# Engineering a nanobody against ribose 5-phosphate isomerase B

The target is bacterial ribose 5-phosphate isomerase B.

Target sequence: MTPSRIVFATDHAGYPLKETLKQYLQDKGVDIVDTGAFSEDVVDYPEIMRKGAAAVLEYGCLGIFLGGSGNGEAIAANKVSGIRAAVVWSEETAKLARAHNDANVMCLGGRLIDPDMAKKCSDVFLSTAFEGGRHEKRVKDLE

Starting nanobody, numbered sequentially along the chain: EVQLVESGGGVVQPGGSLRLSCVASRIDVSGNPMAWYRQTPGNQRDWLATIQDDGRKYYADSVKGRFTVSRDNAKNTVYLQMNSLRPEDTALYYCRDLKRDYWGQGTLVTVSS

The predicted pose of the binder on its target:
């Protein structure tokens, strides 16, 4: 059985939620690759997002990136070729990020999303497969 | 024990090409995400390319467009095709089984005129 692996990356605003989700997923047996930040001290988020994006590509696994709203993290991550980052705020947006768009990074707003909803989104994101089929050409065209 | 054995390294002129092989035993490369790395003396290993269990391929920016990872399931082998080689590509090249974190012993590539 292949263990699940997830990459975390966050700026200072997303740090508390990252630690909450990290513990939550560790308790479920998920292997965590944490690329920072490691405190609430103000940080240069584009470099942290590039590190997180590189780890997603390196390990070929999913990532959860966090910020205040998640928008800057998604924009920064999407500058890295091979990354498909989507901002998620509900179980359905988490599902469709995966199912229809083959997102490999889910971006969360640590100031906006409720921690219980973030846990639900994480569960859905990690458990939803890309449907392929008619979606595959559109996803490929983004490359 | 899982073994990964790299081969295909050697000396090549700038602009040249090499194809590295990584033969696996006691794992199926088809069921495992596999990756290539390189290392210069005194530095950390740099990630270069990953091939997923579903066949998707990802590359570090430094090699994108020049290097191609692939796999032959019948031979239980992962390849790294390296084109347009530069002197800065000189390094010891490793393959890695990402699922169980096994590494090969490496194969040396030297790019010099």
């Amino acid at each position: 059985m292949t263990p699940s692996r997830i990459v975390f990356a966050t700026d200072h605003a997303g740090y508390p939620l990252k630690e909450t989700l990290k513990q939550y997923l560790q308790d479920k047996g998920v292997d965590i690759v944490d690329t920072g930040a490691f405190s609430e001290d103000v940080v240069d988020y584009p470099e942290i997002m590039r590190k997180g994006a590189a780890a997603v590509l390196e390990y070929g696994c999913l990532g959860i990136f966090l910020g205040g709203s998640g928008n800057g993290e998604a924009i920064a991550a999407n500058k890295v070729s091979g990354i498909r980052a989507a901002v998620v705020w509900s179980e359905e947006t988490a599902k469709l990020a995966r199912a229809h768009n083959d997102a490999n990074v889910m971006c969360l707003g640590g100031r906006l999303i409720d921690p219980d909803m973030a846990k639900k989104c994480s569960d859905v994101f990690l458990s939803t497969a890309f449907e392929g089929g008619r979606h595959e050409k559109r996803v490929k065209d983004l490359e | 024990e899982v073994q990964l054995v790299e081969s295909g390294g050697g000396v090549v002129q700038p602009g040249g090409s090499l194809r590295l092989s990584c033969v696996a035993s006691r794992i199926d490369v088809s069921g495992n995400p596999m990756a290539w790395y390189r290392q210069t003396p005194g530095n950390q290993r740099d990630w270069l390319a990953t091939i997923q269990d579903d066949g998707r391929k990802y590359y570090a920016d430094s090699v994108k467009g020049r290097f191609t990872v692939s796999r032959d399931n019948a031979k239980n082998t992962v390849y790294l095709q390296m084109n347009s080689l530069r002197p800065e590509d000189t390094a010891l090249y490793y393959c890695r089984d990402l699922k169980r974190d096994y590494w090969g012993q490496g194969t040396l590539v030297t790019v010099s005129s």

All structures and binding effects described here are computed, and none has been measured.

## CDR2 and CDR3

The first variant puts asparagine in place of the binder's Arg56, leucine in place of Tyr58 and asparagine in place of Arg96. Predicted binding drops sharply. In the starting design, Arg56 forms a salt bridge with target Asp102, Tyr58 rests against target Leu57 and Gly82, and Arg96 grazes target Glu58 and Tyr59. The variant gives up two positive charges and an aromatic ring and has no reliable binding mode, though no single replacement can be blamed. The starting design remains the current lead.

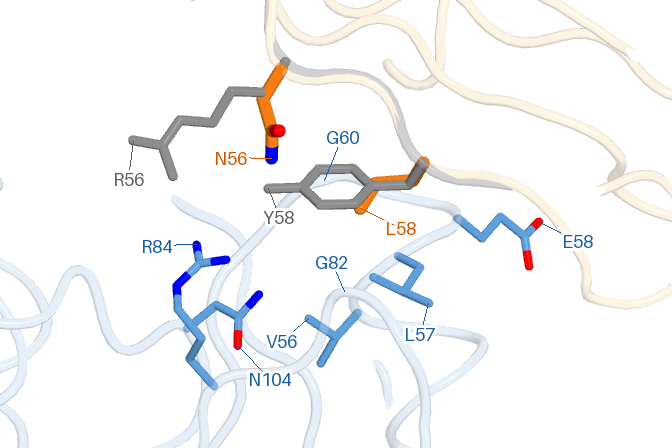
Leu58 and Asn56 are overlaid on the earlier pose near target Leu57, Gly82 and Arg84, with old side chains gray, new ones orange and target residues blue. The close-ups each come from a single predicted structure, whose polar contacts are dashed; the discussion ignores those that don't recur across predictions.

Next come lysine in place of Arg56, phenylalanine in place of Leu98 and arginine in place of Lys99. The modelled hold on the target is much looser. In the current lead, Leu98 lies against target Tyr59 and hydrogen-bonds through its backbone to target Arg5, while Lys99 touches target Thr2. Every charge is preserved, yet no dependable complex emerges, suggesting that shape matters at one or more of these positions.

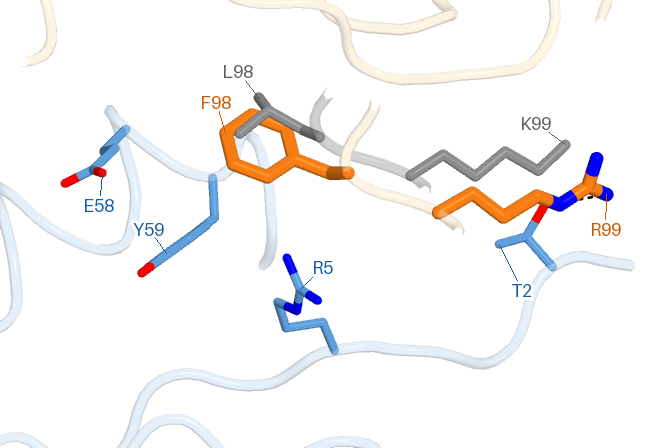
The binder's Phe98 and Arg99 are shown with target Thr2, Arg5, Glu58 and Tyr59.

## The CDR2 strands and turn

A variant with leucine in place of Thr50 is set against the current lead, and its predicted binding is far inferior. Thr50 hydrogen-bonds to the backbone of target Glu58. Leucine is larger and lacks a hydroxyl, so a lost bond or crowding could explain why the binder cannot be placed with confidence.

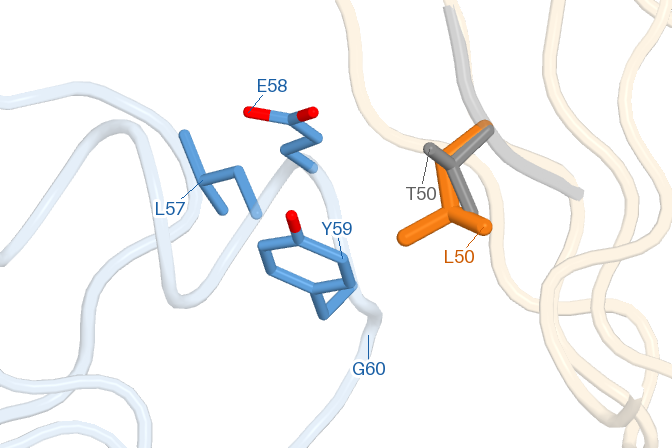
Leucine in place of Thr50 is overlaid on the earlier pose beside target Leu57 through Gly60.

Isoleucine in place of Tyr58 is expected to make a much poorer binder than the current lead. The flat tyrosine ring covers target Leu57 and Gly82, whereas the branched isoleucine yields no convincing arrangement. Hydrophobicity alone appears insufficient here.

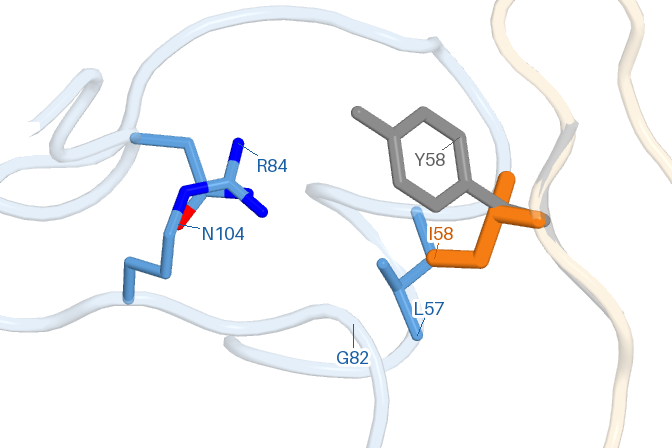
Isoleucine in place of Tyr58 is overlaid on the earlier pose near target Leu57, Gly82 and Arg84.

Given isoleucine in place of the binder's Lys57, predicted binding rises. Neither residue keeps a contact with the target, but Thr50 now packs against target Glu58 and Gln52 gains a hydrogen bond to the backbone of target Leu57. Isoleucine favors extended strands and may act indirectly by steadying CDR2. This variant becomes the current lead.

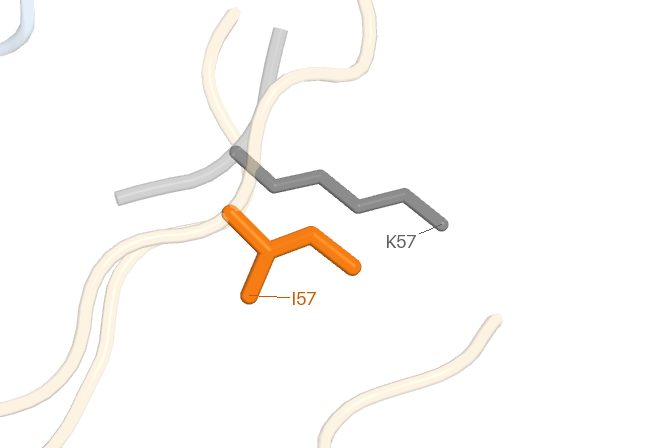
Isoleucine stands in place of Lys57, with no target residue near enough to draw.

The next replacements are serine in place of Arg56, phenylalanine in place of Tyr58 and valine in place of Leu98. The computed hold is looser, and the binder sits differently. Ser56 lacks the salt bridge to target Asp102 and only brushes target Arg134. Phe58 meets target Gly133 and Arg134, and Val98 lies against target Glu131 instead of Tyr59. These contacts apparently fail to compensate for the old ones, and the current lead stands.

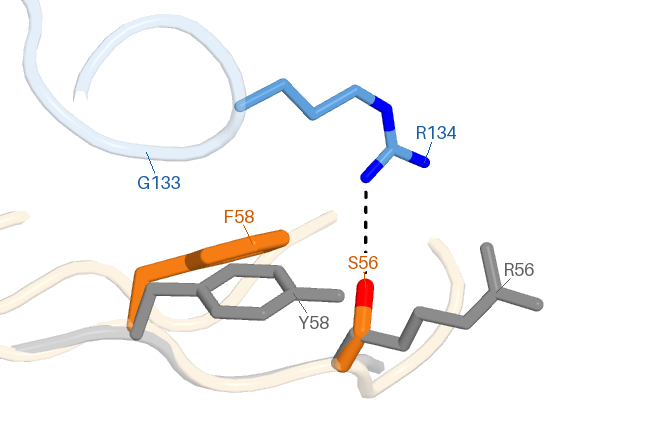
The binder's Phe58 and Ser56 appear with target Gly133 and Arg134, with the old binder overlaid on the new pose.

Compared with the current lead, a variant with glycine in place of Asp54 has superior predicted binding. Position 54 makes no lasting target contact before or after. Nearby, Arg56 gains packing against target Arg84 and a salt bridge with target Glu143, while the hydrogen bond from Gln52 moves along the target backbone from Leu57 to Gly60. Glycine may relax the CDR2 turn, or removing a negative charge may help near acidic target residues. Gly54 joins Ile57 in the current lead.

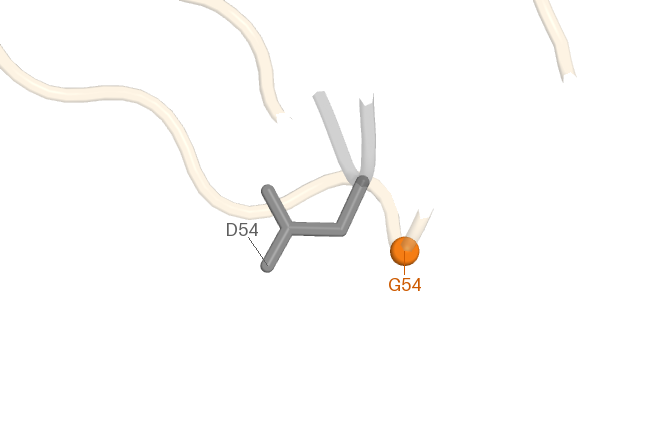
Glycine stands in place of Asp54, with no target residue within drawing range.

## Contacts around target Leu57 to Gly60

Valine in place of Thr50, methionine in place of Leu98 and threonine in place of Asp101 are together expected to give a much poorer binder. Valine resembles threonine in size but lacks the hydroxyl for bonding to the backbone of target Glu58. Methionine alters the side chain facing target Tyr59, and Thr101 cannot reproduce the salt bridge from Asp101 to target Arg5. No trustworthy complex results, and the three effects cannot be separated.

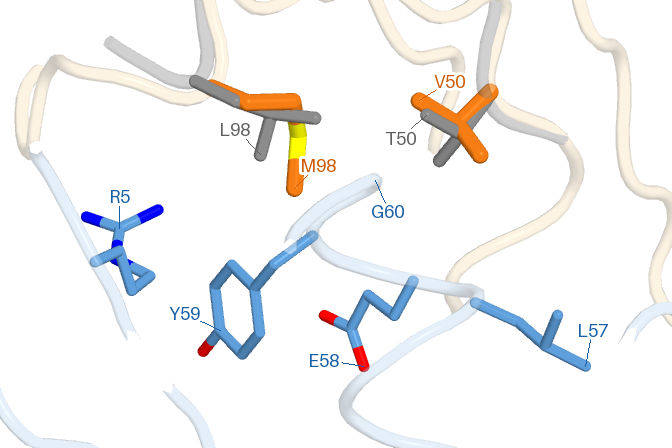
The binder's Met98 and Val50 are overlaid on the earlier pose near target Arg5, Glu58 and Tyr59.

With phenylalanine in place of Tyr58 as the only replacement, predicted binding falls steeply. The ring that covers target Leu57 and Gly82 is retained, yet the binder finds no well-defined position. Because only the hydroxyl is removed, the result suggests a polar role for this tyrosine in addition to packing.

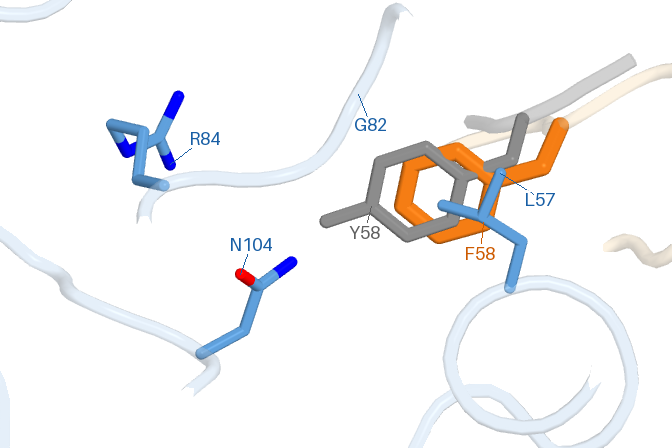
Phenylalanine in place of Tyr58 is shown with target Leu57, Gly82, Arg84 and Asn104.

The next replacement is histidine in place of Arg96, and the modelled hold is far looser. Arg96 only skims target Glu58 and Tyr59, so its contacts do not readily explain the loss of a credible complex. One possibility is that the long, positive side chain attracts target Glu58 in a way that the shorter, mostly neutral histidine cannot.

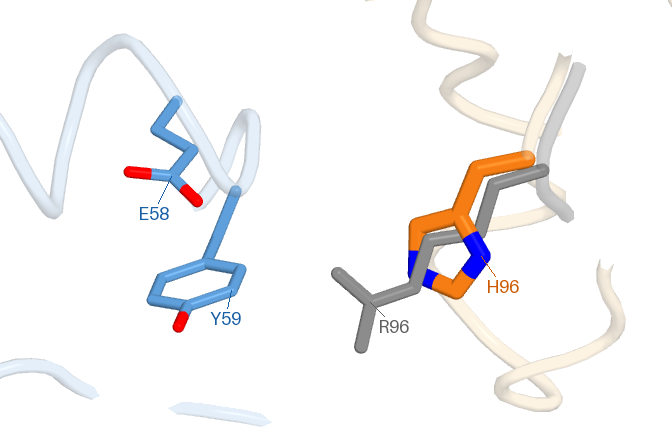
Histidine in place of Arg96 is shown with target Glu58 and Tyr59.

A variant with asparagine in place of Pro33, arginine in place of Gln52 and asparagine in place of Lys99 is inferior to the current lead in predicted binding. Where Pro33 hardly reaches target Tyr59, Asn33 hydrogen-bonds to the target backbone at Tyr59 and Gly60, and Asn99 adds a faint contact with target Thr2. However, Arg52 rests on target Gly60 without the glutamine's hydrogen bond, Arg56 stops packing against target Arg84, and Asp101 loses its salt bridge. New hydrogen bonds need not outweigh losses elsewhere.

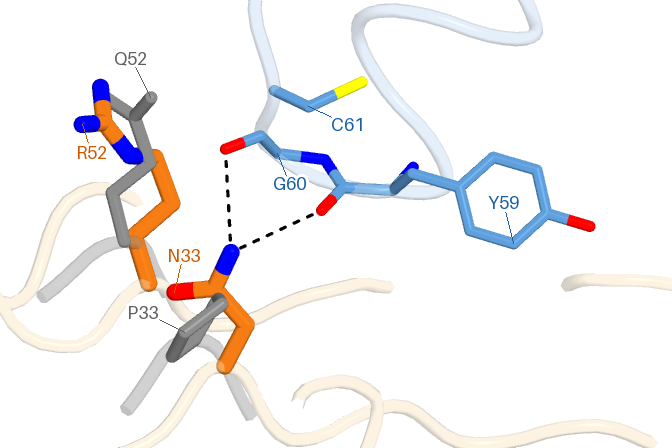
The binder's Arg52 and Asn33 are shown with target Tyr59, Gly60 and Cys61.

## The three CDR loops

Glutamine in place of Pro33, lysine in place of Arg56 and arginine in place of Asp101 are predicted to make a far poorer binder, with no reliable placement. In the current lead, Arg56 bridges target Asp102 and Glu143, which lysine's smaller charged group may do less well. Arg101 also brings a positive charge to a position that pairs with target Arg5. Either could contribute, as could losing the rigid proline.

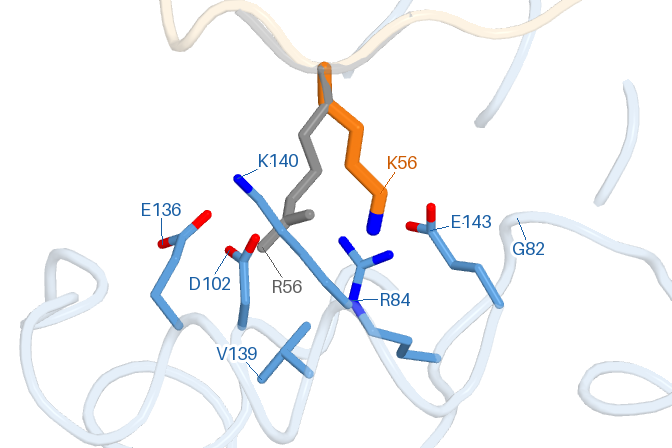
Lysine in place of Arg56 is overlaid on the earlier pose near target Arg84, Asp102, Glu136 and Glu143.

Given tryptophan in place of Pro33, alanine in place of Tyr58 and glutamate in place of Asp101, computed binding drops greatly, and the arrangement of the complex becomes uncertain. Alanine removes the ring lying on target Leu57 and Gly82, a plausible cause given the earlier Tyr58 variants. Added bulk near target Tyr59 and a longer acid facing target Arg5 may also matter.

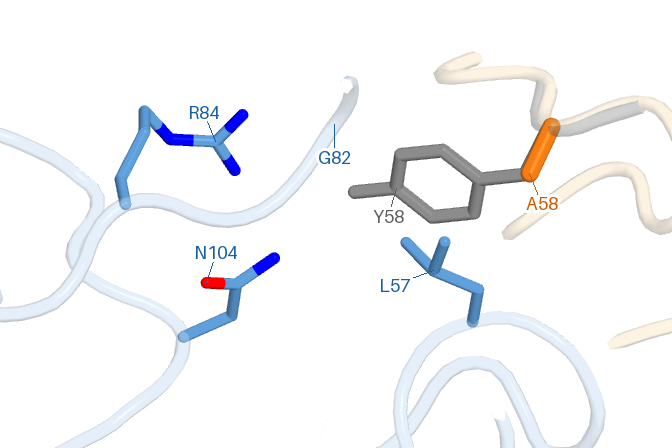
Alanine in place of Tyr58 is overlaid on the earlier pose near target Leu57, Gly82 and Arg84.

Next come valine in place of Asn32, valine in place of Leu98 and glutamine in place of Lys99. The predicted hold is tighter. Val98 keeps both the backbone hydrogen bond to target Arg5 and the packing against target Tyr59. Lys99 has no stable contact in the current lead, whereas Gln99 lies against target Thr2 and hydrogen-bonds to the backbone of target Pro3. Position 32 still makes no steady contact, and Asp101 loses its salt bridge to target Arg5. Gln99 offers a possible explanation, but it is not tested alone. All three replacements pass into the current lead.

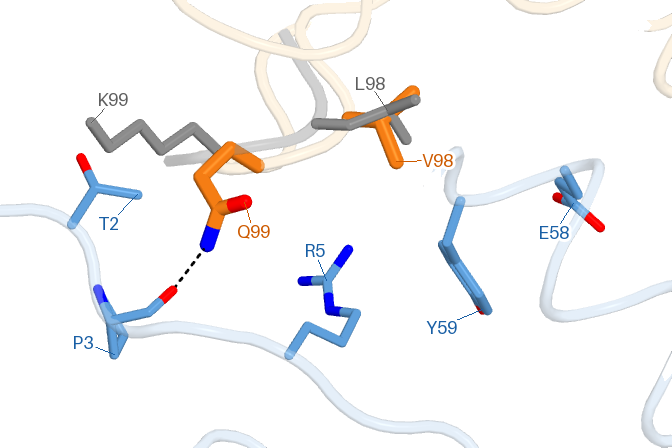
The binder's Val98 and Gln99 are shown with target Thr2, Pro3, Arg5 and Tyr59.

## The surface around target Arg84

A variant with aspartate in place of Arg56 is set against the current lead, and its predicted binding is far inferior. Arg56 now forms salt bridges with target Asp102 and Glu136 and lies against target Arg84 despite their like charges. Asp56 holds no target contact, and hydrogen bonds from Gln52 to target Gly60 and from framework Lys64 to target Ser81 also disappear. The acidic partners seem to matter more than the neighboring positive charge.

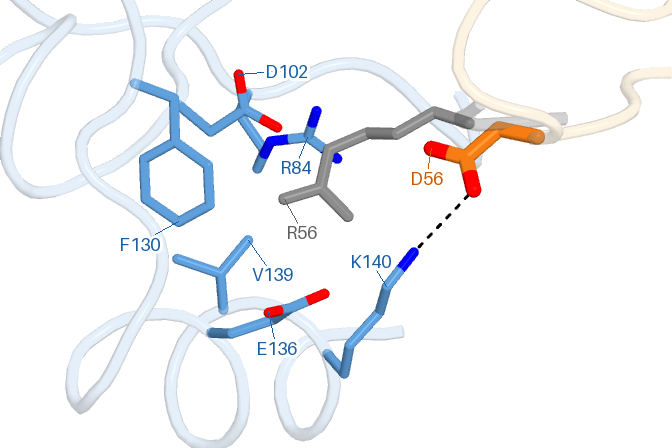
Aspartate in place of Arg56 is shown with target Arg84, Asp102 and Glu136.

Aspartate in place of Gln52, glutamine in place of Tyr58 and isoleucine in place of Arg100 are expected to give a poorer binder than the current lead. Asp52 still touches target Gly60, and Gln58 still meets target Leu57 and Gly82. What goes is polar: the hydrogen bonds from Gln52 to the backbone of target Gly60, from Tyr58 to target Arg84 and from Arg100 to target Thr2, along with the salt bridge from Arg56 to target Glu136. Packing alone seems unable to make up for them.

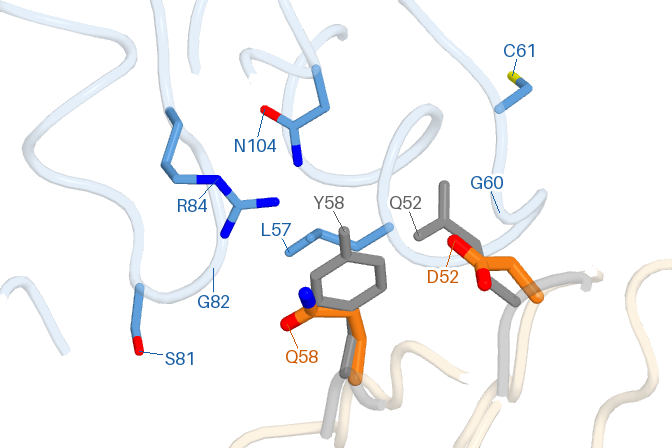
The binder's Gln58 and Asp52 are shown with target Leu57, Gly60, Gly82 and Arg84.

## The whole interface

The best design carries Val32, Gly54, Ile57, Val98 and Gln99. It is predicted to bind far better than the starting nanobody, and its interface is modelled with confidence.

Final sequence: EVQLVESGGGVVQPGGSLRLSCVASRIDVSGVPMAWYRQTPGNQRDWLATIQDGGRIYYADSVKGRFTVSRDNAKNTVYLQMNSLRPEDTALYYCRDVQRDYWGQGTLVTVSS

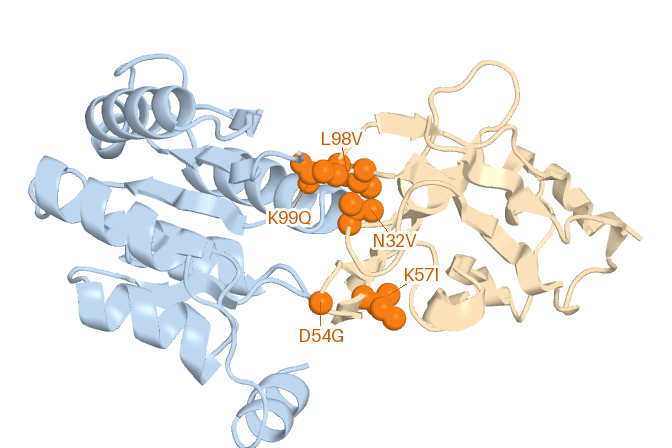
The final complex has the target in pale blue, the binder in pale orange and the side chains that differ from the start as orange spheres.

The predictions favor a binder that surrounds target Leu57 to Gly60. Framework Tyr37 and Trp47, never varied here, supply aromatic packing. Thr50 and Gln52 offer polar groups to the target backbone, and Arg96 forms a salt bridge with target Glu58 in the final model. Beside this patch, the predictions favor arginine at position 56, reaching target Asp102 and Glu136, and tyrosine at 58, with both ring and hydroxyl. Toward the target's amino terminus, a compact hydrophobic residue at 98 and hydrogen-bonding residues at 99 and 100 appear suitable, although that evidence comes from combined replacements.

Predicted binding also benefits from Gly54 and Ile57, which lie outside the direct contacts and may help position their neighbors. The replacements to avoid, on these predictions, are a hydrophobic side chain at 50, an acid at 56, histidine at 96, and even so modest a change as phenylalanine at 58.